# Fitting an antibody Fv to a charged surface of Csm2

A protein surface rich in charged side chains poses a difficult chemical problem. Water already solvates those groups well, so a binder must replace the interactions it displaces while keeping like charges apart. The site considered here, on the CRISPR system Cms protein Csm2 from Methanobrevibacter, mixed carboxylates, lysines and a few hydrophobic residues across helices and a short loop.

Target sequence: MSDINDVIGKINACGTLSEIPTKDFLDAETGYAHIVAKNSKKLNTTQLRKFFAALKKLEQKDTWDEIETEFYLLKPRMAVSVGRKNLPKPFYDVILAAMAKVDNVSDEEVIVKNFDIFVKFFEAIVAYHKYEEEVSKSQRRRY

Starting Fv, VH and VL: VH: QVQLVQSGAEVKKPGASVKVSCKAFGYTLTDTVTHWVRQAPGQGLEWVGWIGTNSGKTNYAQKFQGRVTMTRDTSISTAYMELSRLRSDDTAVYYCARSKYVRRRSKIWGQGTMVTVSS VL: DIQMTQSPSSVSASVGDRVTIACRASESVSSYLNWYQQRPGKAPQLLIYAASNLYSGVPSRFSGSGSGTDFTLTINSLQPEDFATYYCQQGWDLPVTFGGGTKLEIK

The two are predicted to dock like this:
């Protein structure tokens, strides 16, 4: 079983986020987003959608200068949610690992691409979280 | 609010050169790129290249490499595209458009300049 | 170069119809997919950016979806002013590339 620590290890091993193949992030069977969604206890849709909505607003900006401050503010905002037990720590750790690989280079084009890949990763976690909820409901109906 | 106004239509013979201008009115458009995009009659859009509005750094589509030169004059907020050794299949409307350096969303377009190449 | 393929190349529809236009990239462009509307004799105008975001002043009957390689533009309740050609464009890599266009004709 791949777990969140294995995903963190894979993310930490890359030079920058855009070096990770899309299939590795998003694949339905082996992708990091699905593994995170499946293995994050007490992850809920309301908290995921709140942070995803904030990230989607930043997609409307054009440059890293317009994105940067709000991107950095996500860290303390999520930390507060973890401290209040509204966000699981293992999920937070994956997101921090990914965020560290967004602006770890100097080329703005690469930074903005990394940011957009990070948003897609988050979106996929939201989507696979919904999928896992539906699977769980089906299994419970078969006492 | 920003407008891009292009120079007037041109009629050229094969082998000649054409230089099209694109002047920005309104805000100073710093830290942007000016794209050149052409459209042959009844055809789709084809990217020719871009020039950095401040930097003057260029990137040309390989099809035009060696025949196109893009320049700009920041003092009059004007970008230029010069295409040399014209041939009949260069007949097109040439548009300028502006975006930021990243994400490349062309929010502002010039009205287009018709370039006709005929013997 | 990232090749952009649009389908259909043309479509005829009636006012009030729902129209869907497809755009496929030869390799992933993430969400760096823009849609432009070009009315006859006019310059293209930005319609949708980042696959799904409506540009300022664009009516809500337009929507975009997709990511990676497969994208769609949908027009709900077609209006007479929607007669135009629609182009997708990827902004992921240089050279910038466009789809071949989809001409929308109103019956």
């Amino acid at each position: 079983m791949s777990d969140i620590n294995d995903v963190i290890g894979k993310i930490n091993a890359c030079g920058t986020l855009s070096e990770i193949p899309t299939k590795d992030f998003l694949d339905a069977e082996t992708g990091y987003a699905h593994i995170v969604a499946k293995n994050s206890k007490k992850l809920n849709t309301t908290q995921l959608r709140k942070f995803f909505a904030a990230l989607k607003k930043l997609e409307q900006k054009d440059t890293w200068d317009e994105i940067e401050t709000e991107f950095y503010l996500l860290k303390p905002r999520m930390a507060v949610s973890v401290g209040r037990k509204n966000l699981p720590k293992p999920f937070y750790d994956v997101i921090l690992a990914a965020m560290a690989k967004v602006d770890n280079v100097s080329d703005e084009e690469v930074i903005v691409k990394n940011f957009d890949i990070f948003v897609k990763f988050f979106e996929a976690i939201v989507a696979y979280h919904k999928y896992e909820e539906e699977v769980s409901k089906s299994q419970r109906r078969r006492y | 609010q920003v407008q891009l106004v292009q120079s007037g239509a041109e009629v050229k013979k094969p082998g000649a050169s054409v230089k099209v201008s694109c002047k920005a009115f309104g805000y100073t458009l710093t830290d942007t790129v000016t794209h050149w995009v052409r459209q042959a009659p009844g055809q789709g859009l084809e990217w020719v290249g871009w020039i950095g509005t401040n930097s003057g750094k260029t990137n040309y589509a390989q099809k035009f490499q060696g025949r196109v030169t893009m320049t700009r004059d920041t003092s009059i907020s004007t970008a230029y595209m010069e295409l040399s050794r014209l041939r009949s299949d260069d007949t097109a409307v040439y548009y300028c458009a502006r975006s930021k350096y990243v994400r490349r969303r062309s929010k502002i377009w010039g009205q287009g300049t018709m370039v006709t190449v005929s013997s | 170069d990232i090749q952009m393929t649009q389908s259909p190349s043309s479509v005829s529809a009636s006012v009030g119809d729902r129209v869907t236009i497809a755009c496929r990239a030869s390799e992933s462009v993430s969400s760096y997919l823009n849609w432009y509307q070009q009315r006859p004799g006019k310059a293209p105008q930005l319609l949708i950016y980042a696959a799904s975001n409506l540009y300022s002043g664009v009516p809500s009957r337009f929507s975009g979806s997709g990511s990676g390689t497969d994208f769609t533009l949908t027009i709900n309740s077609l209006q007479p002013e929607d007669f135009a050609t629609y182009y997708c464009q990827q902004g992921w890599d240089l050279p910038v590339t466009f789809g071949g266009g989809t001409k929308l004709e109103i019956k």

No experiment stands behind the structures or binding outcomes described here; all are computed predictions. Binder residues carry the prefix H: for the heavy chain or L: for the light chain, and target residues have no prefix. Numbering is sequential along each chain and follows no antibody scheme.

In the starting model, a basic CDR-H3 formed salt bridges with D62, E109 and D116, while the light chain met Q60 and the helical stretch from K113 to K120. Each candidate was made from, and compared with, the best design so far, called the incumbent.

## L:S31Y

L:S31Y in CDR-L1 was predicted to weaken binding greatly. The serine had formed a hydrogen bond with K120, whereas the tyrosine variant could not be placed reliably on the target. The aromatic ring may have been too bulky for this position.

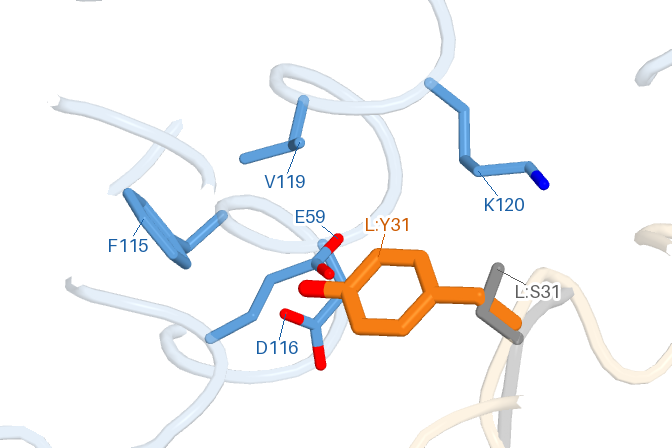
L:S31Y laid onto the earlier pose, with the old side chain in gray, the new one in orange, and target residues including E59, D116 and K120 in blue. Only one of the repeated predictions is pictured each time, with dashes for its possible hydrogen bonds; the description keeps to bonds found in a majority of the models.

## L:S31K

With L:S31K, the modelled hold on the target became far looser. No dependable binding geometry emerged. A long, positive side chain had replaced the hydrogen-bonding partner of K120, so both crowding and charge repulsion were plausible causes.

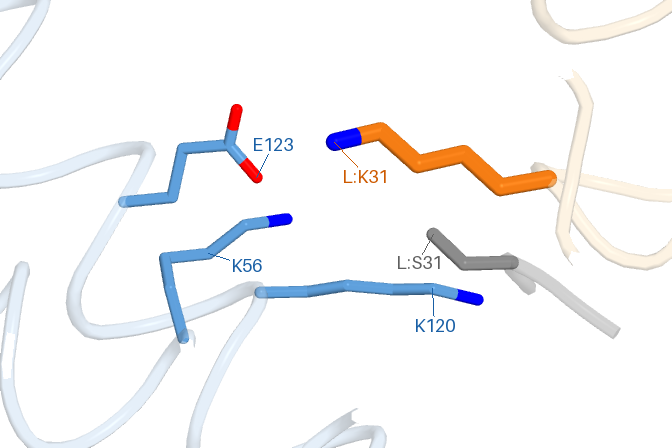
L:S31K with target residues K56, K120 and E123.

## L:S31N

Incorporating L:S31N raised the predicted affinity. The asparagine formed a hydrogen bond with E59 in place of the serine's bond to K120, although H:R103 lost its bond to the E59 backbone. A compact, neutral amide apparently suited a position where tyrosine and lysine had not fitted. This candidate became the incumbent.

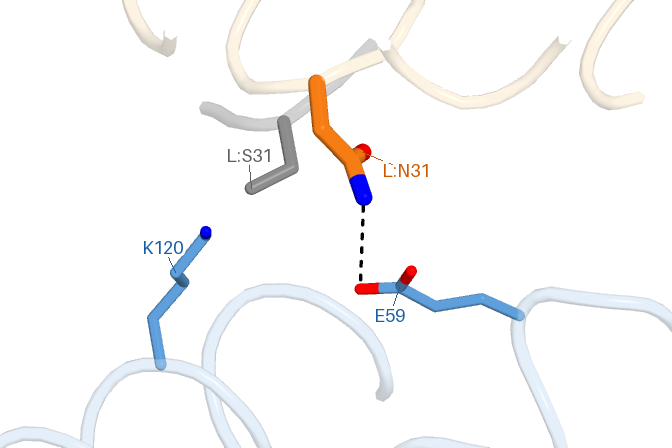
L:S31N with target residues E59 and K120.

## H:T32Y/H:S106L

Computed affinity increased following H:T32Y/H:S106L. Neither position, the first in CDR-H1 and the second in CDR-H3, made a persistent target contact before or after, so the contacts did not explain the gain. The larger side chains may have helped support the loops, but neither could be credited separately. Both substitutions were carried forward.

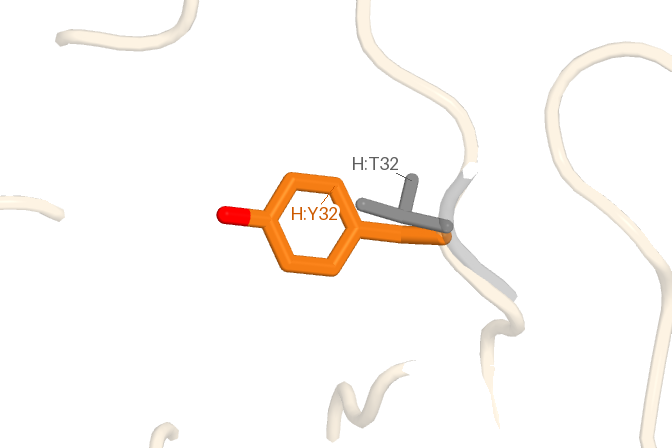
H:T32Y, with no target residue near enough to be drawn.

## L:W92T

The L:W92T mutant showed greatly diminished binding in the prediction. This CDR-L3 tryptophan had rested against K113 and formed a hydrogen bond to it through its own backbone. With threonine, no reliable complex was obtained. Because threonine has the same backbone groups, the loss probably lay in the indole ring, whose broad face can cover the hydrocarbon portion of a lysine.

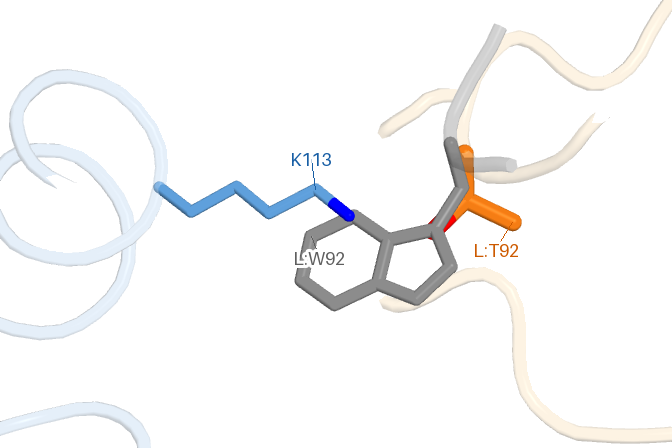
L:W92T with target residue K113.

## L:S30V

L:S30V in CDR-L1 strengthened predicted binding. The serine had made no lasting contact, and the valine only grazed D116, I117 and K120. Elsewhere, however, L:A50 came to lie against E59, and L:W92 against I117. A small hydrophobic group at the rim may therefore have helped the neighboring light-chain loops settle onto the target. The substitution joined the incumbent.

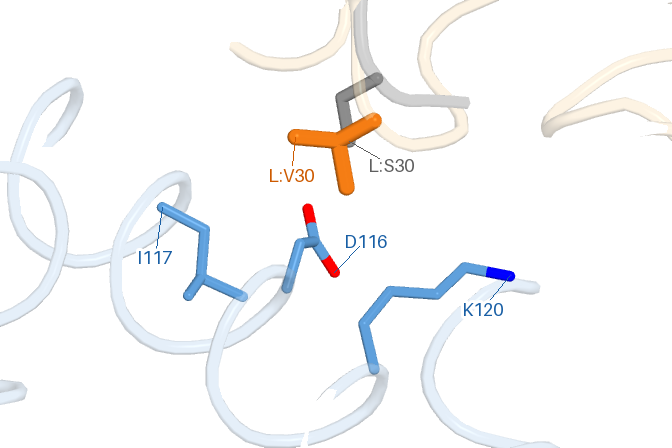
L:S30V with target residues D116, I117 and K120.

## L:A50N

The effect of L:A50N was a looser modelled hold. The CDR-L2 alanine had fitted against E59, but the asparagine made only marginal contact, and the hydrogen bond from L:N53 to E59 disappeared. Although an amide can in principle bond to a carboxylate, the larger group seemed to disturb an existing fit. Alanine was retained.

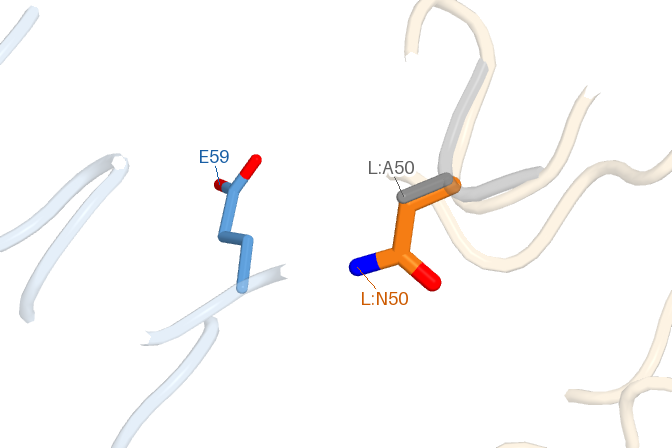
L:A50N with target residue E59.

## L:Y32P

Incorporating L:Y32P sharply reduced the predicted affinity. The CDR-L1 tyrosine had lain against K113 and D116 and formed a hydrogen bond with D116, whereas proline kept no stable contact. Proline lacks a side-chain donor and constrains the backbone, and either property could have mattered.

The binder also shifted on the target. H:Y101 exchanged its hydrogen bond to E109 for contacts with T63, the W64 backbone and E108, while H:K100 lost its packing against D62 and H:V102 its packing against E108. A single light-chain substitution had thus rearranged the heavy-chain interface, and it was not kept.

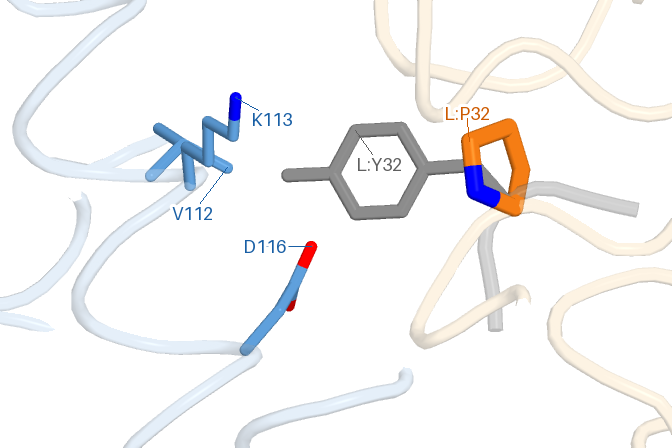
L:Y32P with target residues V112, K113 and D116.

## H:R103N/L:D93Y

Relative to the incumbent, computed affinity fell steeply following H:R103N/L:D93Y. H:R103 had formed hydrogen bonds to the backbone of L58 and K61, leaned on V112 and paired with D116, while L:D93 had formed a salt bridge with K113. The candidate gave no trustworthy bound structure. Asparagine has neither the reach nor the charge of arginine, and tyrosine cannot replace a carboxylate in an ion pair, but the loss could not be apportioned between them.

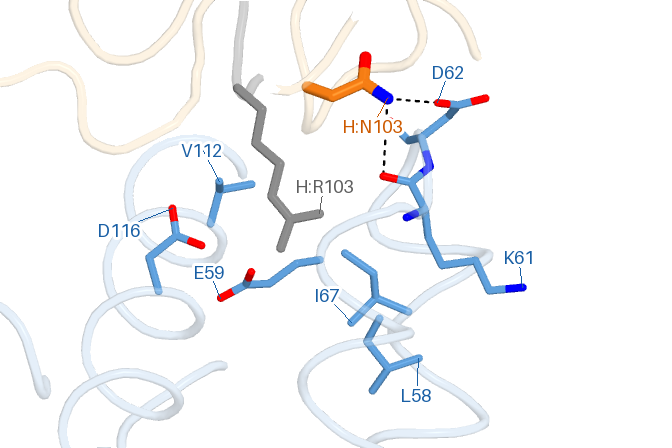
H:R103N with target residues including L58, K61, V112 and D116.

## L:D93E

In the L:D93E mutant, predicted binding was essentially preserved. Glutamate kept the negative charge in CDR-L3 but lost the salt bridge to K113, while L:V30 made closer contact with D116. Either the bridge contributed little, as is common for ion pairs exposed to water, or the new packing compensated for it. With no clear gain, the incumbent kept its aspartate.

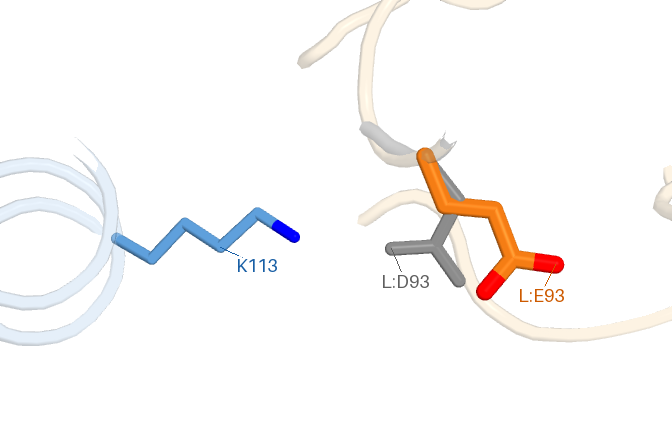
L:D93E with target residue K113.

## H:R105W

H:R105W in CDR-H3 was predicted to weaken binding severely. The arginine had formed hydrogen bonds to the backbone of E59 and K61 and a salt bridge with D62. Tryptophan lay across Q60, K61 and D62 without reproducing those polar interactions.

In addition, H:R103 lost its bond to the L58 backbone, L:A50 left E59, and L:N53 switched its hydrogen bond from E59 to Q60. Aromatic surface appeared to be a poor replacement for a guanidinium group beside these carbonyls and the carboxylate, and arginine remained.

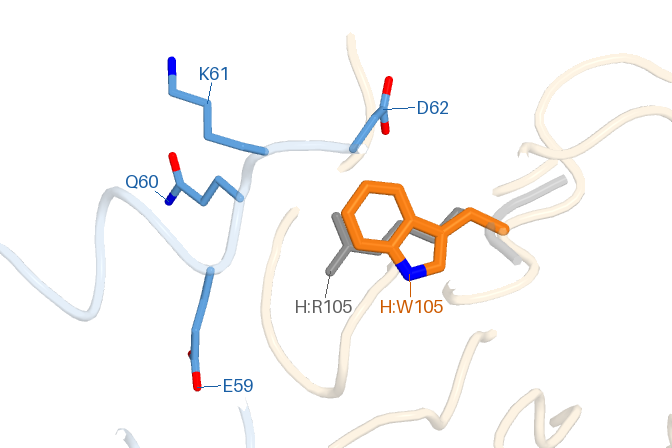
H:R105W with target residues E59, Q60, K61 and D62.

## H:V33L/L:V30D

With H:V33L/L:V30D, the computed hold was much looser. Neither H:V33 nor H:L33, in CDR-H1, engaged the target consistently. L:D30 brushed I117 and K120 without forming a salt bridge. The packing of L:A50 against E59 and of L:W92 against I117 was lost, as was the ion pair between L:D93 and K113.

Those packing contacts had arrived with L:V30, which suggested that a carboxylate near D116 and I117 was unfavorable. An indirect effect of H:V33L could not be excluded, however, and neither substitution was kept.

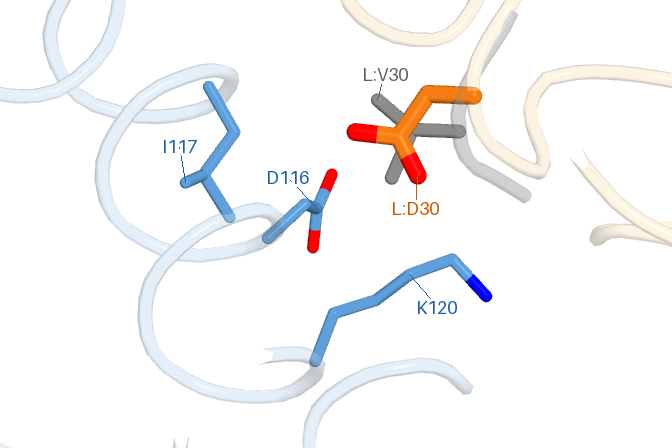
L:V30D with target residues D116, I117 and K120.

## L:N31R/L:W92E

Incorporating L:N31R/L:W92E greatly reduced the expected affinity. The pair removed both the amide that bonded to E59 and the ring that covered K113 and I117, and the binding orientation became uncertain. On charge alone, arginine near E59 and glutamate near K113 looked complementary. Earlier candidates, though, had fared poorly with large replacements for L:S31 and a small one for L:W92, so a mismatch of shape at either position could have been responsible.

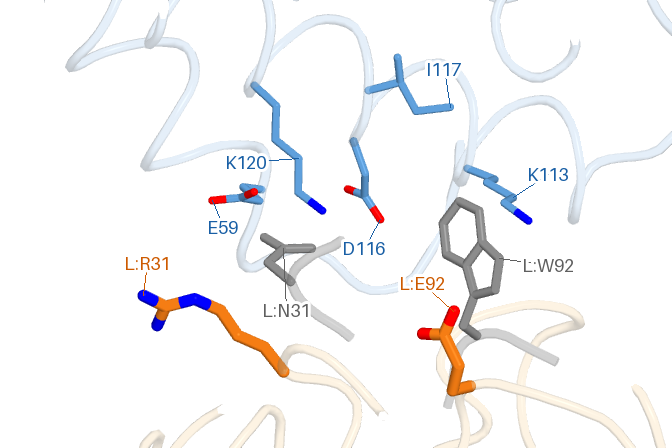
L:N31R/L:W92E with target residues E59, K113, D116, I117 and K120.

## L:Y32H

Predicted affinity was roughly maintained following L:Y32H. Histidine kept the hydrogen bond to D116 but not the tyrosine's packing against K113 and D116, while L:V30 gained contact with D116. Set beside the proline result, this suggested that a hydrogen-bonding ring on an undistorted loop mattered more than the full surface of tyrosine. The incumbent was unchanged.

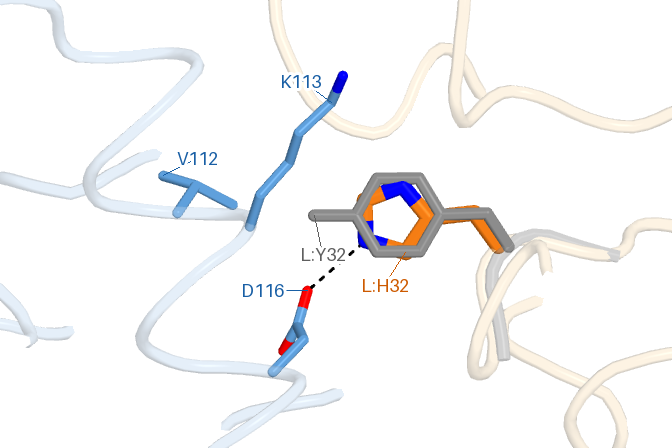
L:Y32H with target residues V112, K113 and D116.

## L:A50H

The L:A50H mutant had diminished binding in the model. Histidine sat against E59 as alanine had, so the contacts offered no direct explanation. Since asparagine had also been unfavorable here, the simplest inference was that the position preferred a very small side chain.

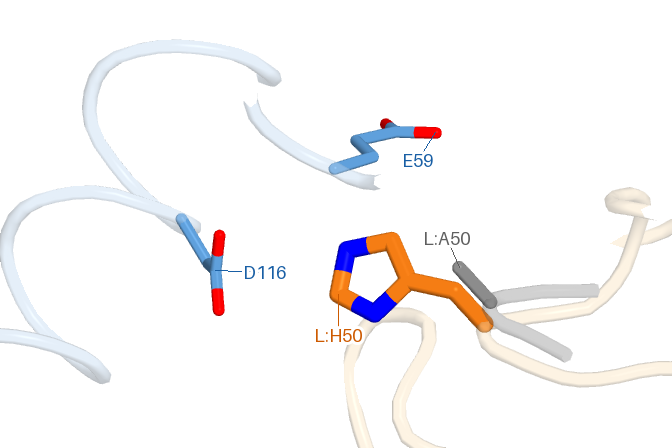
L:A50H with target residues E59 and D116.

## H:V102R

H:V102R in CDR-H3 weakened predicted binding by a large margin. The valine had nestled against E108, E109 and V112. In a shifted complex, the arginine bonded to the backbone of E59 and K61, contacted D62, V112 and F115, and formed a salt bridge with D116.

Many of these partners had already been served by H:R103, which now lost its bond to the L58 backbone and paired with E59. H:Y101 moved its packing from E109 to V112, and H:K100 left T63. The new arginine seemed to compete for its neighbor's site and pull the loop out of register, showing how one residue can gain contacts at the expense of the whole interface. Valine stayed.

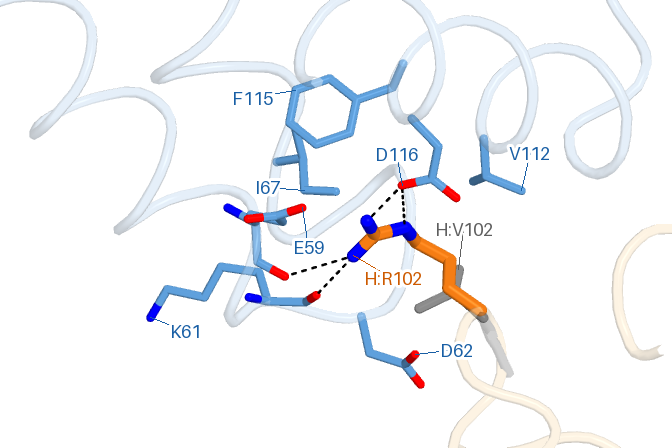
H:V102R, with the old binder laid onto the new pose and target residues including E59, K61, D62, V112 and D116.

## H:Y101F

With H:Y101F, the modelled hold was neither appreciably tighter nor looser. Phenylalanine preserved the contact between this CDR-H3 ring and E109 but gave up the hydrogen bond. The hydroxyl apparently added little, perhaps because water could satisfy the carboxylate equally well. The incumbent kept its tyrosine.

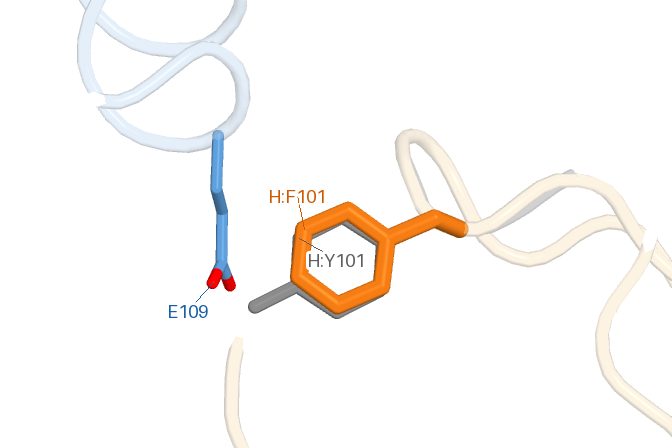
H:Y101F with target residue E109.

## The design carrying H:T32Y/H:S106L/L:S30V/L:S31N

The best design overall combined H:T32Y/H:S106L/L:S30V/L:S31N. It was predicted to bind far better than the starting Fv, and its interface was modelled with confidence.

Final sequence: VH: QVQLVQSGAEVKKPGASVKVSCKAFGYTLTDYVTHWVRQAPGQGLEWVGWIGTNSGKTNYAQKFQGRVTMTRDTSISTAYMELSRLRSDDTAVYYCARSKYVRRRLKIWGQGTMVTVSS VL: DIQMTQSPSSVSASVGDRVTIACRASESVVNYLNWYQQRPGKAPQLLIYAASNLYSGVPSRFSGSGSGTDFTLTINSLQPEDFATYYCQQGWDLPVTFGGGTKLEIK

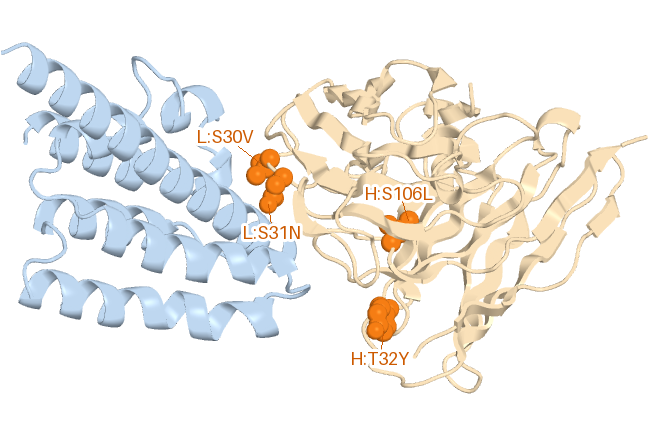
The whole final complex, with the target in pale blue, the binder in pale orange and the side chains that differ from the start as orange spheres.

## What this target wants from a binder

The predictions favored a basic CDR-H3 with its charges precisely placed. H:R103 and H:R105 supplied long, positive side chains that bonded to the target backbone at L58, E59 and K61 and paired with D116 and D62, respectively. H:R104 and H:K107 added salt bridges to E109 and D62, although neither was varied. Beside them, H:V102 provided compact hydrophobic packing, and an aromatic ring served at H:Y101 with or without its hydroxyl.

On the light chain, the predictions favored the large ring of L:W92 over K113 and I117, and a hydrogen-bonding ring, tyrosine or histidine, at L:Y32 opposite D116. Small, neutral residues suited the surroundings, with hydrophobic L:V30 at the rim and L:N31 and L:A50 beside E59. Either acidic residue was tolerated at L:D93. H:Y32 and H:L106 were favored as a pair, without lasting contact with the target.

The changes to avoid were long or bulky residues at L:N31, larger ones at L:A50, proline at L:Y32, loss of the L:W92 ring, tryptophan at H:R105 and an additional arginine at H:V102. Removing H:R103 or placing an acid at L:V30 also looked unfavorable, though each was tried only alongside another substitution. Even on this highly charged surface, the predicted gains came from neutral substitutions that left the existing salt bridges in place.